User: A tyrosine on one of the target's helices sits among several other tyrosines, close to the edge of a sheet. The target is a thioesterase from Flavobacteriales, possibly just one domain, and the binder is a 68-residue minibinder.

Target sequence: MVVSTCKIRIRYAETDQMGYCYYGNYSAFLEMGRVEALRDLGIRYRDLEKSGIMLPVSTLEINYRIPLRYDEIITVETTIFDFPEGTRIKFDNKIFNEKGDLASTAKVVLVFASVKTGKPVSVPREISTILKPHF

Starting binder: GRRILWENMRIVAEPIRGEANGLRLFKFSSELTVEDDDGNEYEEERSDLITAVSIDSAVLIYARRLEQ

Here is the predicted structure of the unmutated complex.
Amino acid sequence: MVVSTCKIRIRYAETDQMGYCYYGNYSAFLEMGRVEALRDLGIRYRDLEKSGIMLPVSTLEINYRIPLRYDEIITVETTIFDFPEGTRIKFDNKIFNEKGDLASTAKVVLVFASVKTGKPVSVPREISTILKPHF
Amino acid sequence: GRRILWENMRIVAEPIRGEANGLRLFKFSSELTVEDDDGNEYEEERSDLITAVSIDSAVLIYARRLEQ
């Protein structure tokens, strides 16, 4: 499996007047996590796009347990449990607050798609080759 | 009124179809814990259909609607 972590400081603009991070901003943290996970493997979104492949989100599930607060440094853990087959890649996320408590979990499915047609395509061979040693 | 208790919320989003001009249609569903004016807590289910350019934009719209 692939596991990656990154740290993010919650900014004032991301919080409501009570200092709680707005629900809608959590998806951006998840994206930062999976972008970093792929980058750690040498896979960059911009290189995929230059090759004519985009990676849109197909499904998203976010569970909220503990609020994230202004100025906390949170940890976003991104895991790829399953070797991607077909057209999809799955990411599992855990977000820990500054104290280390599990604040949120998520499951995100992305689809490899042609920029030209918008239709799903098979996981690129280069991507499969990079991922295979981890499974 | 009523208010959403922050710590007991689940949001699920999935695309339904593409729309014209690069827009996409997303189905959102969520399970919420809500507190009424009398302090009673109960579970509530919400759903919505949101058109947006991306899932991230759609989540922002949906989250705003939940807080109203």
């Amino acid at each position: 499996m692939v596991v990656s972590t990154c740290k993010i400081r919650i900014r004032y603009a991301e919080t409501d007047q009570m200092g709680y991070c707005y629900y809608g901003n959590y998806s951006a943290f998840l994206e930062m996590g999976r972008v970093e996970a792929l980058r750690d493997l040498g896979i960059r979104y911009r290189d995929l796009e230059k090759s004519g492949i985009m990676l849109p989100v197909s499904t998203l599930e976010i569970n909220y347990r503990i609020p994230l607060r202004y100025d906390e440094i949170i940890t976003v853990e991104t895991t790829i449990f399953d070797f991607p087959e077909g057209t999809r890649i799955k990411f599992d996320n855990k977000i820990f607050n500054e104290k280390g408590d599990l604040a949120s979990t998520a499951k995100v499915v992305l689809v490899f798609a042609s920029v030209k047609t918008g239709k799903p395509v098979s996981v690129p061979r280069e991507i499969s080759t990079i991922l295979k040693p981890h499974f | 009124g009523r208010r959403i208790l922050w710590e007991n919320m689940r949001i699920v989003a999935e695309p339904i179809r593409g729309e014209a001009n690069g827009l996409r249609l997303f189905k959102f569903s969520s399970e919420l814990t809500v507190e009424d004016d009398d302090g009673n807590e109960y579970e509530e289910e919400r759903s919505d259909l949101i058109t947006a350019v991306s899932i991230d934009s759609a989540v922002l719209i949906y989250a705003r609607r939940l807080e109203q």

How do they meet?

Advisor: All structures and outcomes here are computed rather than measured, with each change judged by how a structure prediction model scores the interface. That tyrosine is the target's Tyr23, which touches binder Trp6, Met9, Ala63 and Glu67. The binder's first strand runs along a target strand, with backbone hydrogen bonds from Met9, Ile11 and Ala13 to the target's Tyr64, Ile62 and Leu60, respectively. The binder's helix lies against target Gly24 and Ser27.

User: The first candidate changes Met9 to Trp and Ile11 to Trp, both in the first strand. How does it fare?

Advisor: It is far inferior by the score, so the start remains the running best. Both original residues lie against the target's Tyr64, and with tryptophans there the binder cannot be placed reliably. Crowding is plausible, though neither change can be blamed alone.

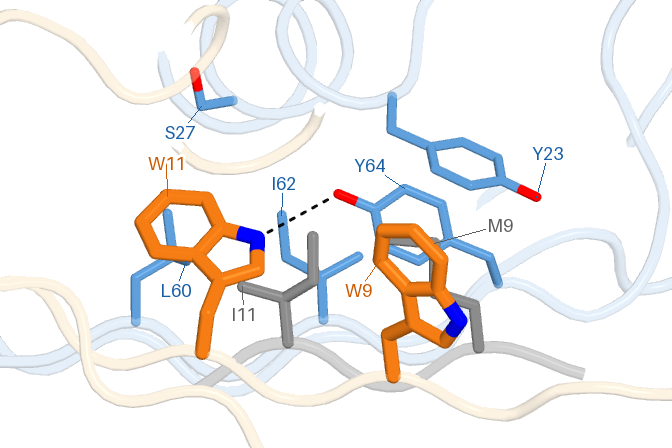
Met9 to Trp and Ile11 to Trp near target Tyr23, Ile62 and Tyr64, with old side chains gray, new ones orange and target residues blue. Only one of the repeated predictions is pictured each time, with dashes for its possible hydrogen bonds; the text goes by what most predictions agree on, which may be fewer bonds.

User: What about Ala13 to Leu, farther along that strand?

Advisor: That is a predicted loss, and alanine stays. Ala13 pairs with the target's Leu60 through its backbone, whereas the leucine candidate has no dependable binding arrangement. There may be little room for a larger side chain.

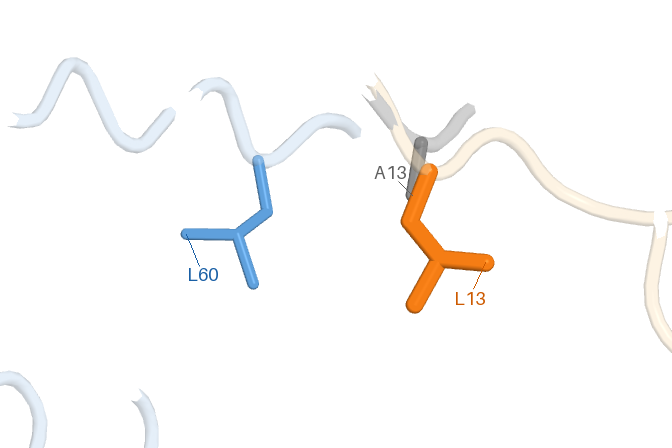
Ala13 to Leu beside target Leu60.

User: And Arg64 to His, in the binder's helix?

Advisor: The score is essentially level, and the change is not kept. Neither side chain stays in touch with the target. Elsewhere, binder Ile11, Ala63 and Leu66 gain contacts with target Tyr23 while Trp6 leaves target Tyr20, to no net effect.

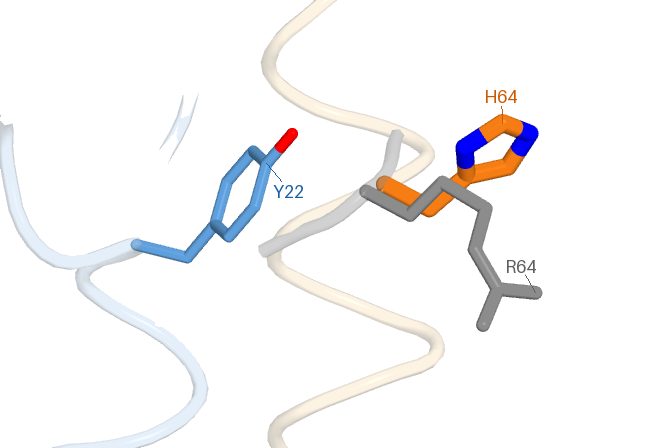
Arg64 to His near target Tyr22.

User: What happens with Ile55 to Glu together with Arg64 to Ala?

Advisor: This helix pair brings a large predicted loss and is dropped. Ile55 rests against the target's Val57 and Leu60, and the altered binder finds no clear placement. A charge on that greasy patch is the likelier cause, since Arg64 has no lasting contact, but the changes are not separated.

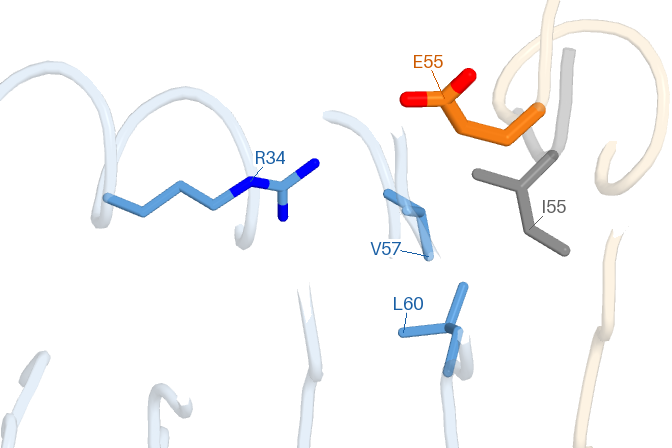
Ile55 to Glu near target Arg34, Val57 and Leu60.

User: Suppose the change is Ile55 to Trp alone?

Advisor: It is inferior by the score, so the start still stands. The model can no longer position the binder with confidence. Tryptophan is hydrophobic, but its double ring may be too big for the space by the target's Val57 and Leu60.

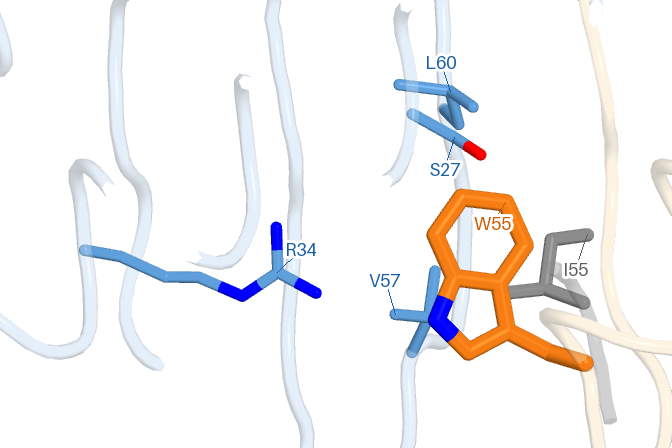
Ile55 to Trp among target Ser27, Arg34, Val57 and Leu60.

User: How does Ala13 to Met do?

Advisor: A predicted loss follows, and it is set aside. As with leucine, the docking becomes uncertain where alanine gives a backbone bond to target Leu60. Methionine is flexible and unbranched, which suggests that size is the difficulty.

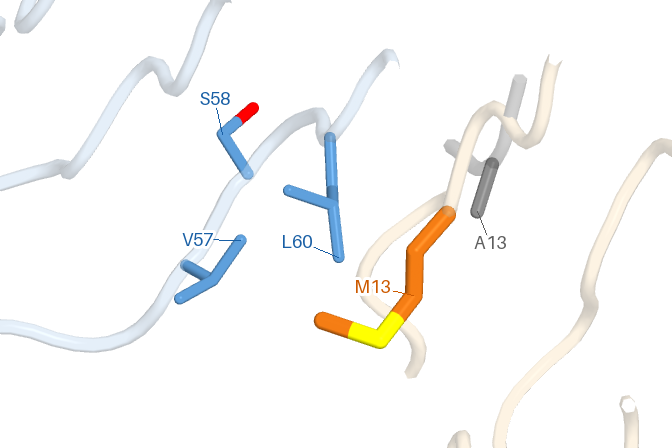
Ala13 to Met near target Val57, Ser58 and Leu60.

User: What of Leu5 to Met and Glu7 to Arg, in the loop before the strand?

Advisor: The score hardly moves, and neither is retained. Binder position 5 has no persistent contact with either side chain, and position 7 only grazes the target's Tyr64 and Arg65. That probably explains why even a charge reversal matters so little.

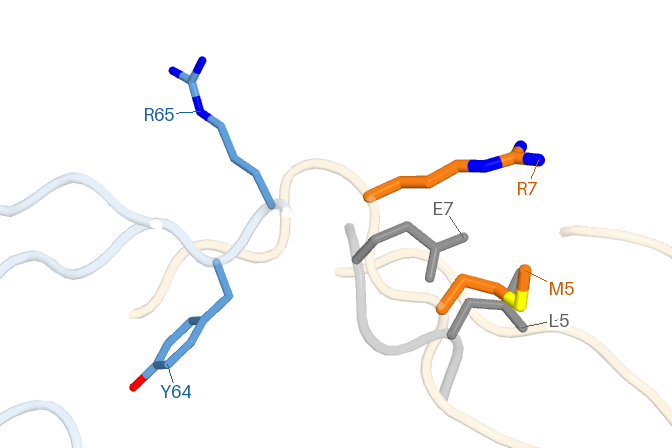
Leu5 to Met and Glu7 to Arg near target Tyr64 and Arg65.

User: What does Ile11 to Leu do in the first strand?

Advisor: It is superior by the score and becomes the running best. Ile11 pairs with target Ile62 and leans on Tyr64, but Leu11 pairs with and lies against Leu60. The strand slides by two residues, so binder Glu7 now pairs with target Tyr64, and Trp6 trades the target's Tyr20, Tyr23 and Tyr26 for Asn63. Moving one branch point changes the register, meaning which residues face each other, and the gain may belong to that whole rearrangement.

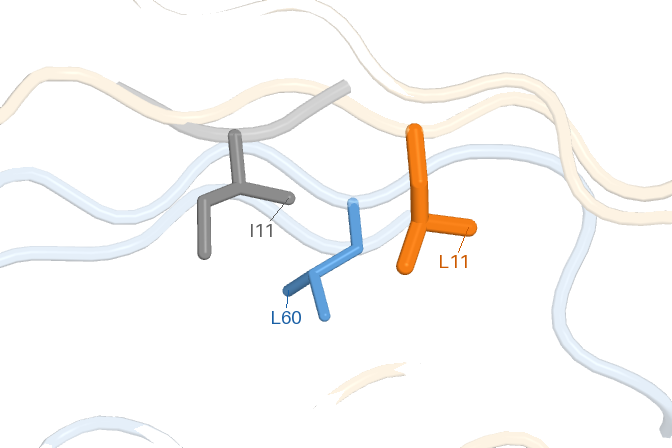
Ile11 to Leu by target Leu60, with the old binder overlaid on the new pose.

User: And Ile55 to Val, in the helix?

Advisor: This gives a large predicted gain and is carried forward. Valine keeps the contact with target Val57 and gives up Leu60, while binder Ile4 reaches target Tyr23. A smaller hydrophobic residue may let the helix settle better, consistent with the glutamate and tryptophan results, though the contacts do not explain so big a gain.

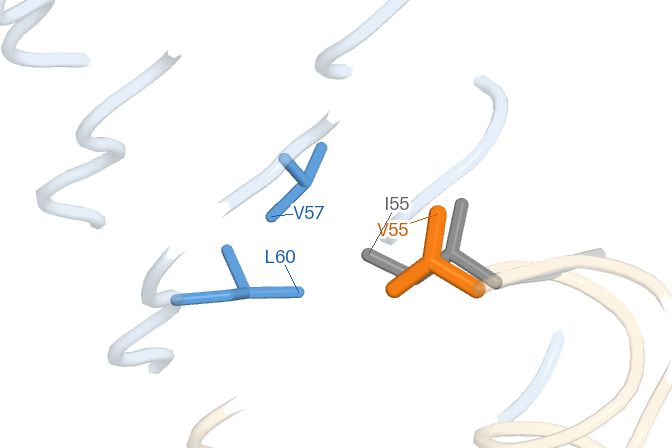
Ile55 to Val beside target Val57 and Leu60.

User: How about Asn8 to Gly, in the loop?

Advisor: By the score it is far inferior, so asparagine remains. Asn8 touches and hydrogen-bonds to the target's Glu61. Gly8 instead pairs with the backbone of target Tyr64, and the binder shifts, returning Trp6 to target Tyr23 and Tyr26. Glycine's flexibility may unsettle the entry into the strand.

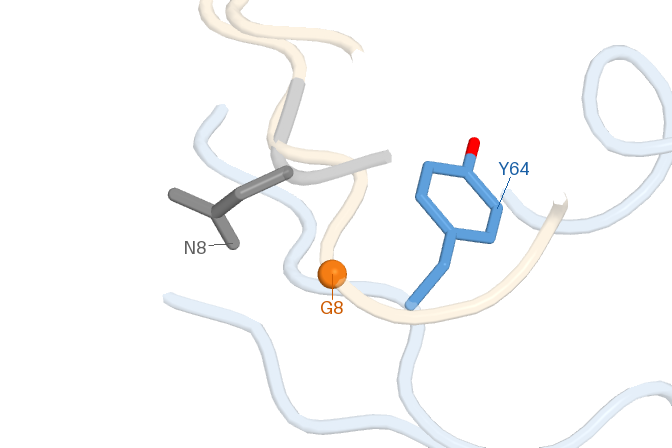
Asn8 to Gly near target Tyr64, with the old binder superimposed on the new pose.

User: What comes of Glu7 to Trp in the loop plus Val59 to Tyr in the helix?

Advisor: The result is a large predicted loss, and both are discarded. Trp7 keeps the pairing with target Tyr64 and adds Tyr23, but loses glutamate's bond to Asn63. Val59 touches target Gly24 and Ser27; Tyr59 also reaches Ile62 and bonds to Tyr23's backbone. Meanwhile binder Asn8 loses its bond to target Glu61. The rings may strain the fit despite their added contacts, and either could be responsible.

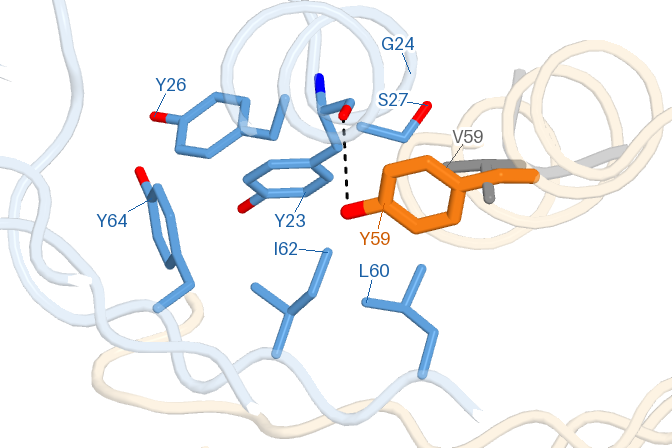
Val59 to Tyr among target Tyr23, Gly24, Ser27 and Ile62.

User: How does Met9 to Leu compare?

Advisor: It is far inferior by the score, and methionine stays. In this register Met9 nestles against the target's Leu60 and Ile62. Leucine keeps the backbone bond to Ile62 but lies against Tyr64 instead, and binder Ala13, Ile16 and Val59 lose contacts too. This arrangement seems to need methionine's longer, pliable chain.

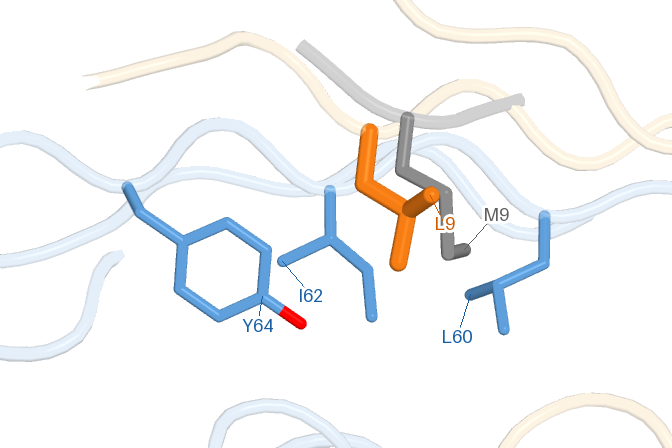
Met9 to Leu near target Leu60, Ile62 and Tyr64.

User: What about Trp6 to Gln in the loop with Asp56 to Asn in the helix?

Advisor: Together they yield a predicted gain and join the running best. Trp6 lies against target Asn63 and Arg65, whereas Gln6 only skims the surface. Asp56 bonds to target Ser27 but sits near the like-charged Glu31; neutral Asn56 bonds to both. Relief of that repulsion is an appealing explanation, but the loop also rearranges its contacts, so the credit stays with the pair.

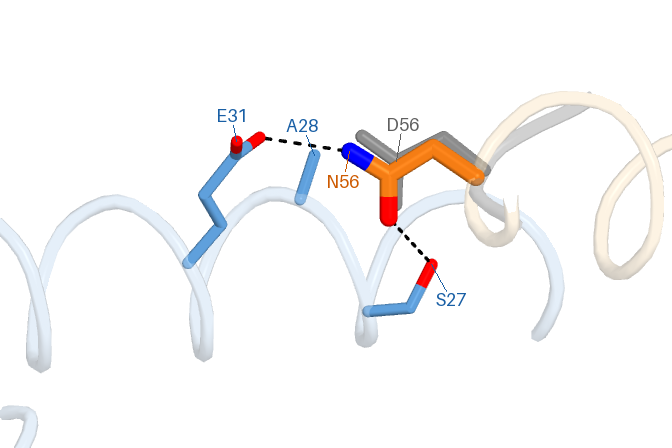
Asp56 to Asn by target Ser27, Ala28 and Glu31.

User: What if the strand gets Leu11 to Ile, restoring the starting residue?

Advisor: That candidate is inferior by the score, so leucine is kept. Position 11 leaves the target's Leu60, pairs with Ile62 again and touches Tyr23 and Tyr64. Binder Met9 also loses target Leu60. Isoleucine appears to favor the original register, which suits this sequence less well.

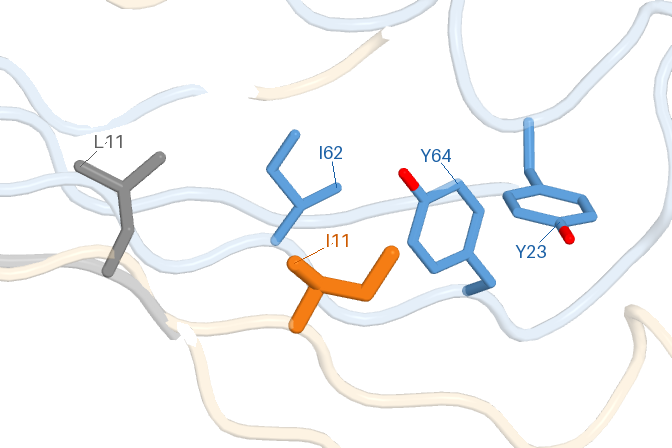
Leu11 to Ile near target Tyr23, Ile62 and Tyr64, with the old binder laid over the new pose.

User: And Pro15 to Phe, in the same strand?

Advisor: The candidate is superior by the score and takes over as the running best. Pro15 has no stable contact at this stage, while Phe15 rests on the target's Ser58 and pairs with its backbone. The strand returns to its original register, with binder Met9 opposite target Tyr64. Proline lacks a backbone NH, so replacing it probably lets the pairing extend farther.

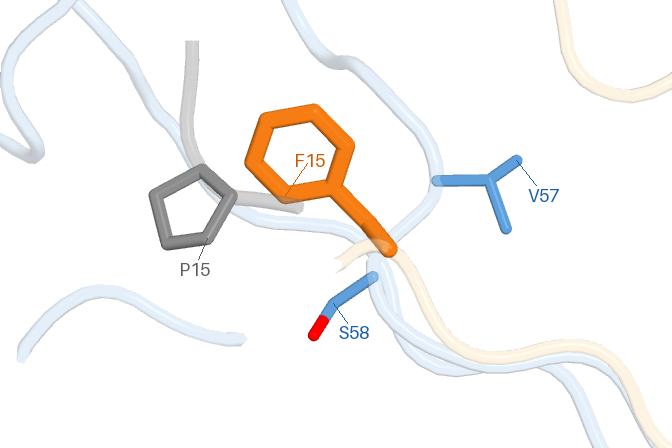
Pro15 to Phe by target Val57 and Ser58, with the old binder overlaid on the new pose.

User: How does Met9 to Leu fare now, alongside Ile61 to Glu in the helix?

Advisor: There is no appreciable predicted difference, and neither is adopted. Leu9 matches methionine's contacts with the target's Tyr23 and Tyr64, backbone bond included, and binder position 61 stays off the interface. The contrast with the earlier leucine result probably reflects the register, since position 9 now faces tyrosines instead of Leu60 and Ile62.

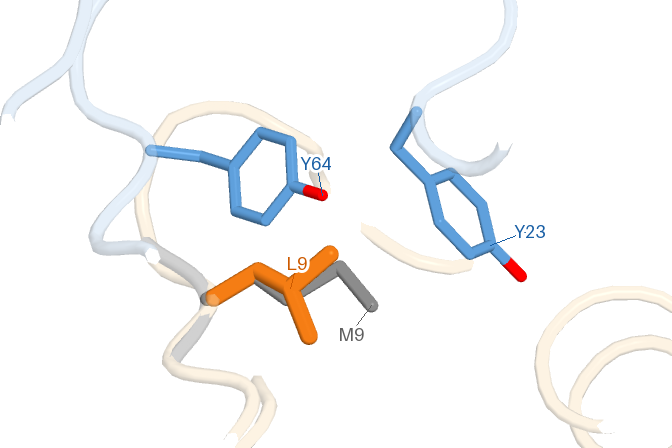
Met9 to Leu against target Tyr23 and Tyr64.

User: And Leu11 to Ile on this background?

Advisor: The two are about even by the score, and leucine remains. Both pair with the target's Ile62, and isoleucine adds contacts with Tyr23 and Tyr64 without a net benefit. The register no longer depends on the choice, which may be why it stops mattering.

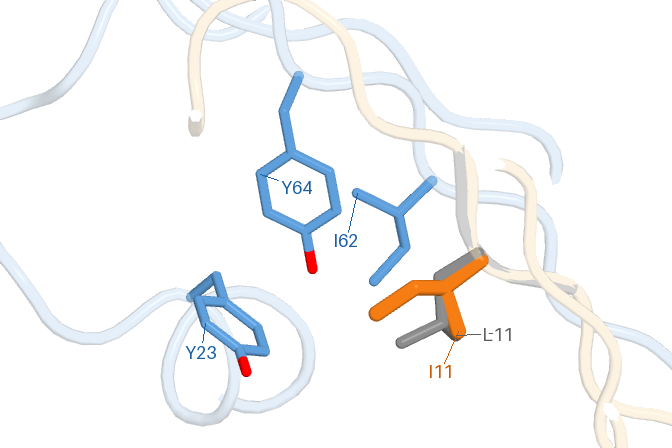
Leu11 to Ile beside target Tyr23, Ile62 and Tyr64.

User: What does Phe26 to Glu do in the binder's second strand?

Advisor: It causes a large predicted loss and is not kept. Phe26 only brushes the target's Val57, yet with glutamate no trustworthy complex emerges. So light a contact does not account for that; the ring may support the binder's own fold.

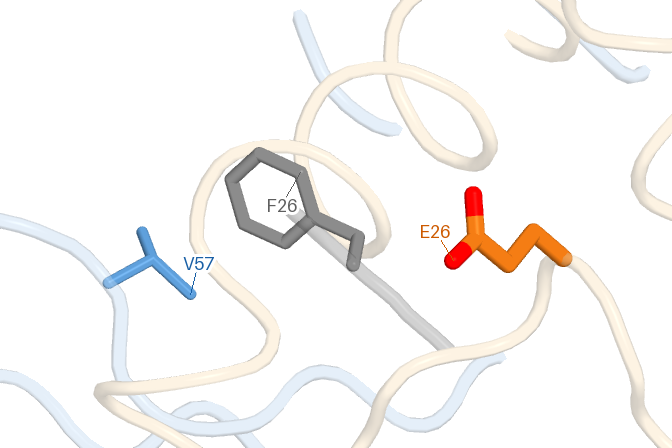
Phe26 to Glu near target Val57, with the variant placed on the earlier design's pose.

User: How about Glu14 to Arg, in the first strand?

Advisor: The score is practically unchanged, so glutamate stays. Either side chain lies against the target's uncharged Thr59, which suggests that charge matters little here.

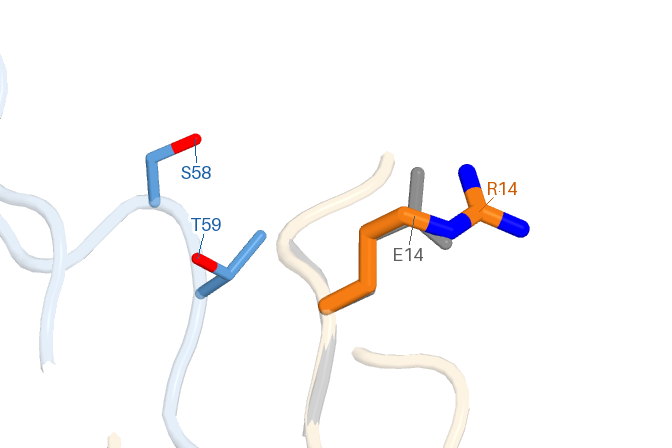
Glu14 to Arg near target Ser58 and Thr59.

User: Which design is best overall?

Advisor: The one combining Trp6 to Gln, Ile11 to Leu, Pro15 to Phe, Ile55 to Val and Asp56 to Asn. It is far superior to the start by the score, and its interface is predicted with confidence, though real binding is unknown.

Final binder: GRRILQENMRLVAEFIRGEANGLRLFKFSSELTVEDDDGNEYEEERSDLITAVSVNSAVLIYARRLEQ

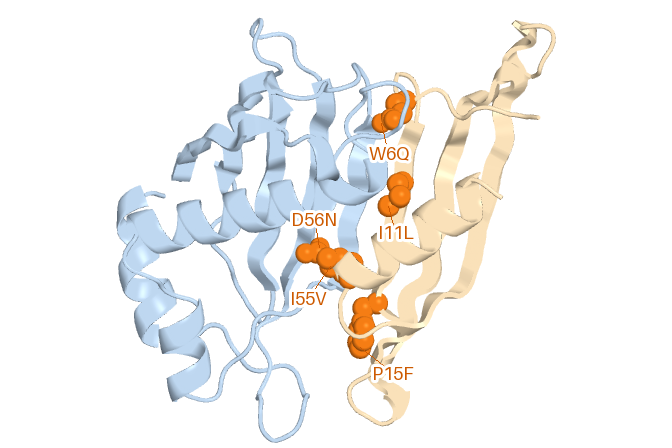
The whole final complex, with the target pale blue, the binder pale orange and side chains that differ from the start as orange spheres.

User: So what does this target want from a binder?

Advisor: The predictions favor a strand paired along the target's sheet edge, with binder positions 9, 11, 13 and 15 bonding to Tyr64, Ile62, Leu60 and Ser58. In that register, methionine or leucine suits 9, leucine or isoleucine suits 11, and phenylalanine beats proline at 15. Alanine is preferred at 13, judging from the starting design. Binder Arg10 keeps a salt bridge to target Glu61, though it is never varied.

They also favor a helix with compact hydrophobic Val55 against target Val57, and Val59 over Gly24. Neutral Asn56 fits target Ser27 and Glu31, although its gain is shared with Gln6. The target's Tyr23 is enclosed by binder Gln6, Met9, Ala63, Leu66 and Glu67.

The predictions argue against bulk at binder positions 13 and 55, a charge replacing Phe26 and, in the shifted register, glycine at 8 or leucine at 9. Paired changes also cast doubt on glutamate at 55 and large rings at 7, 9, 11 and 59. Above all, they favor choosing each strand side chain for the register it occupies.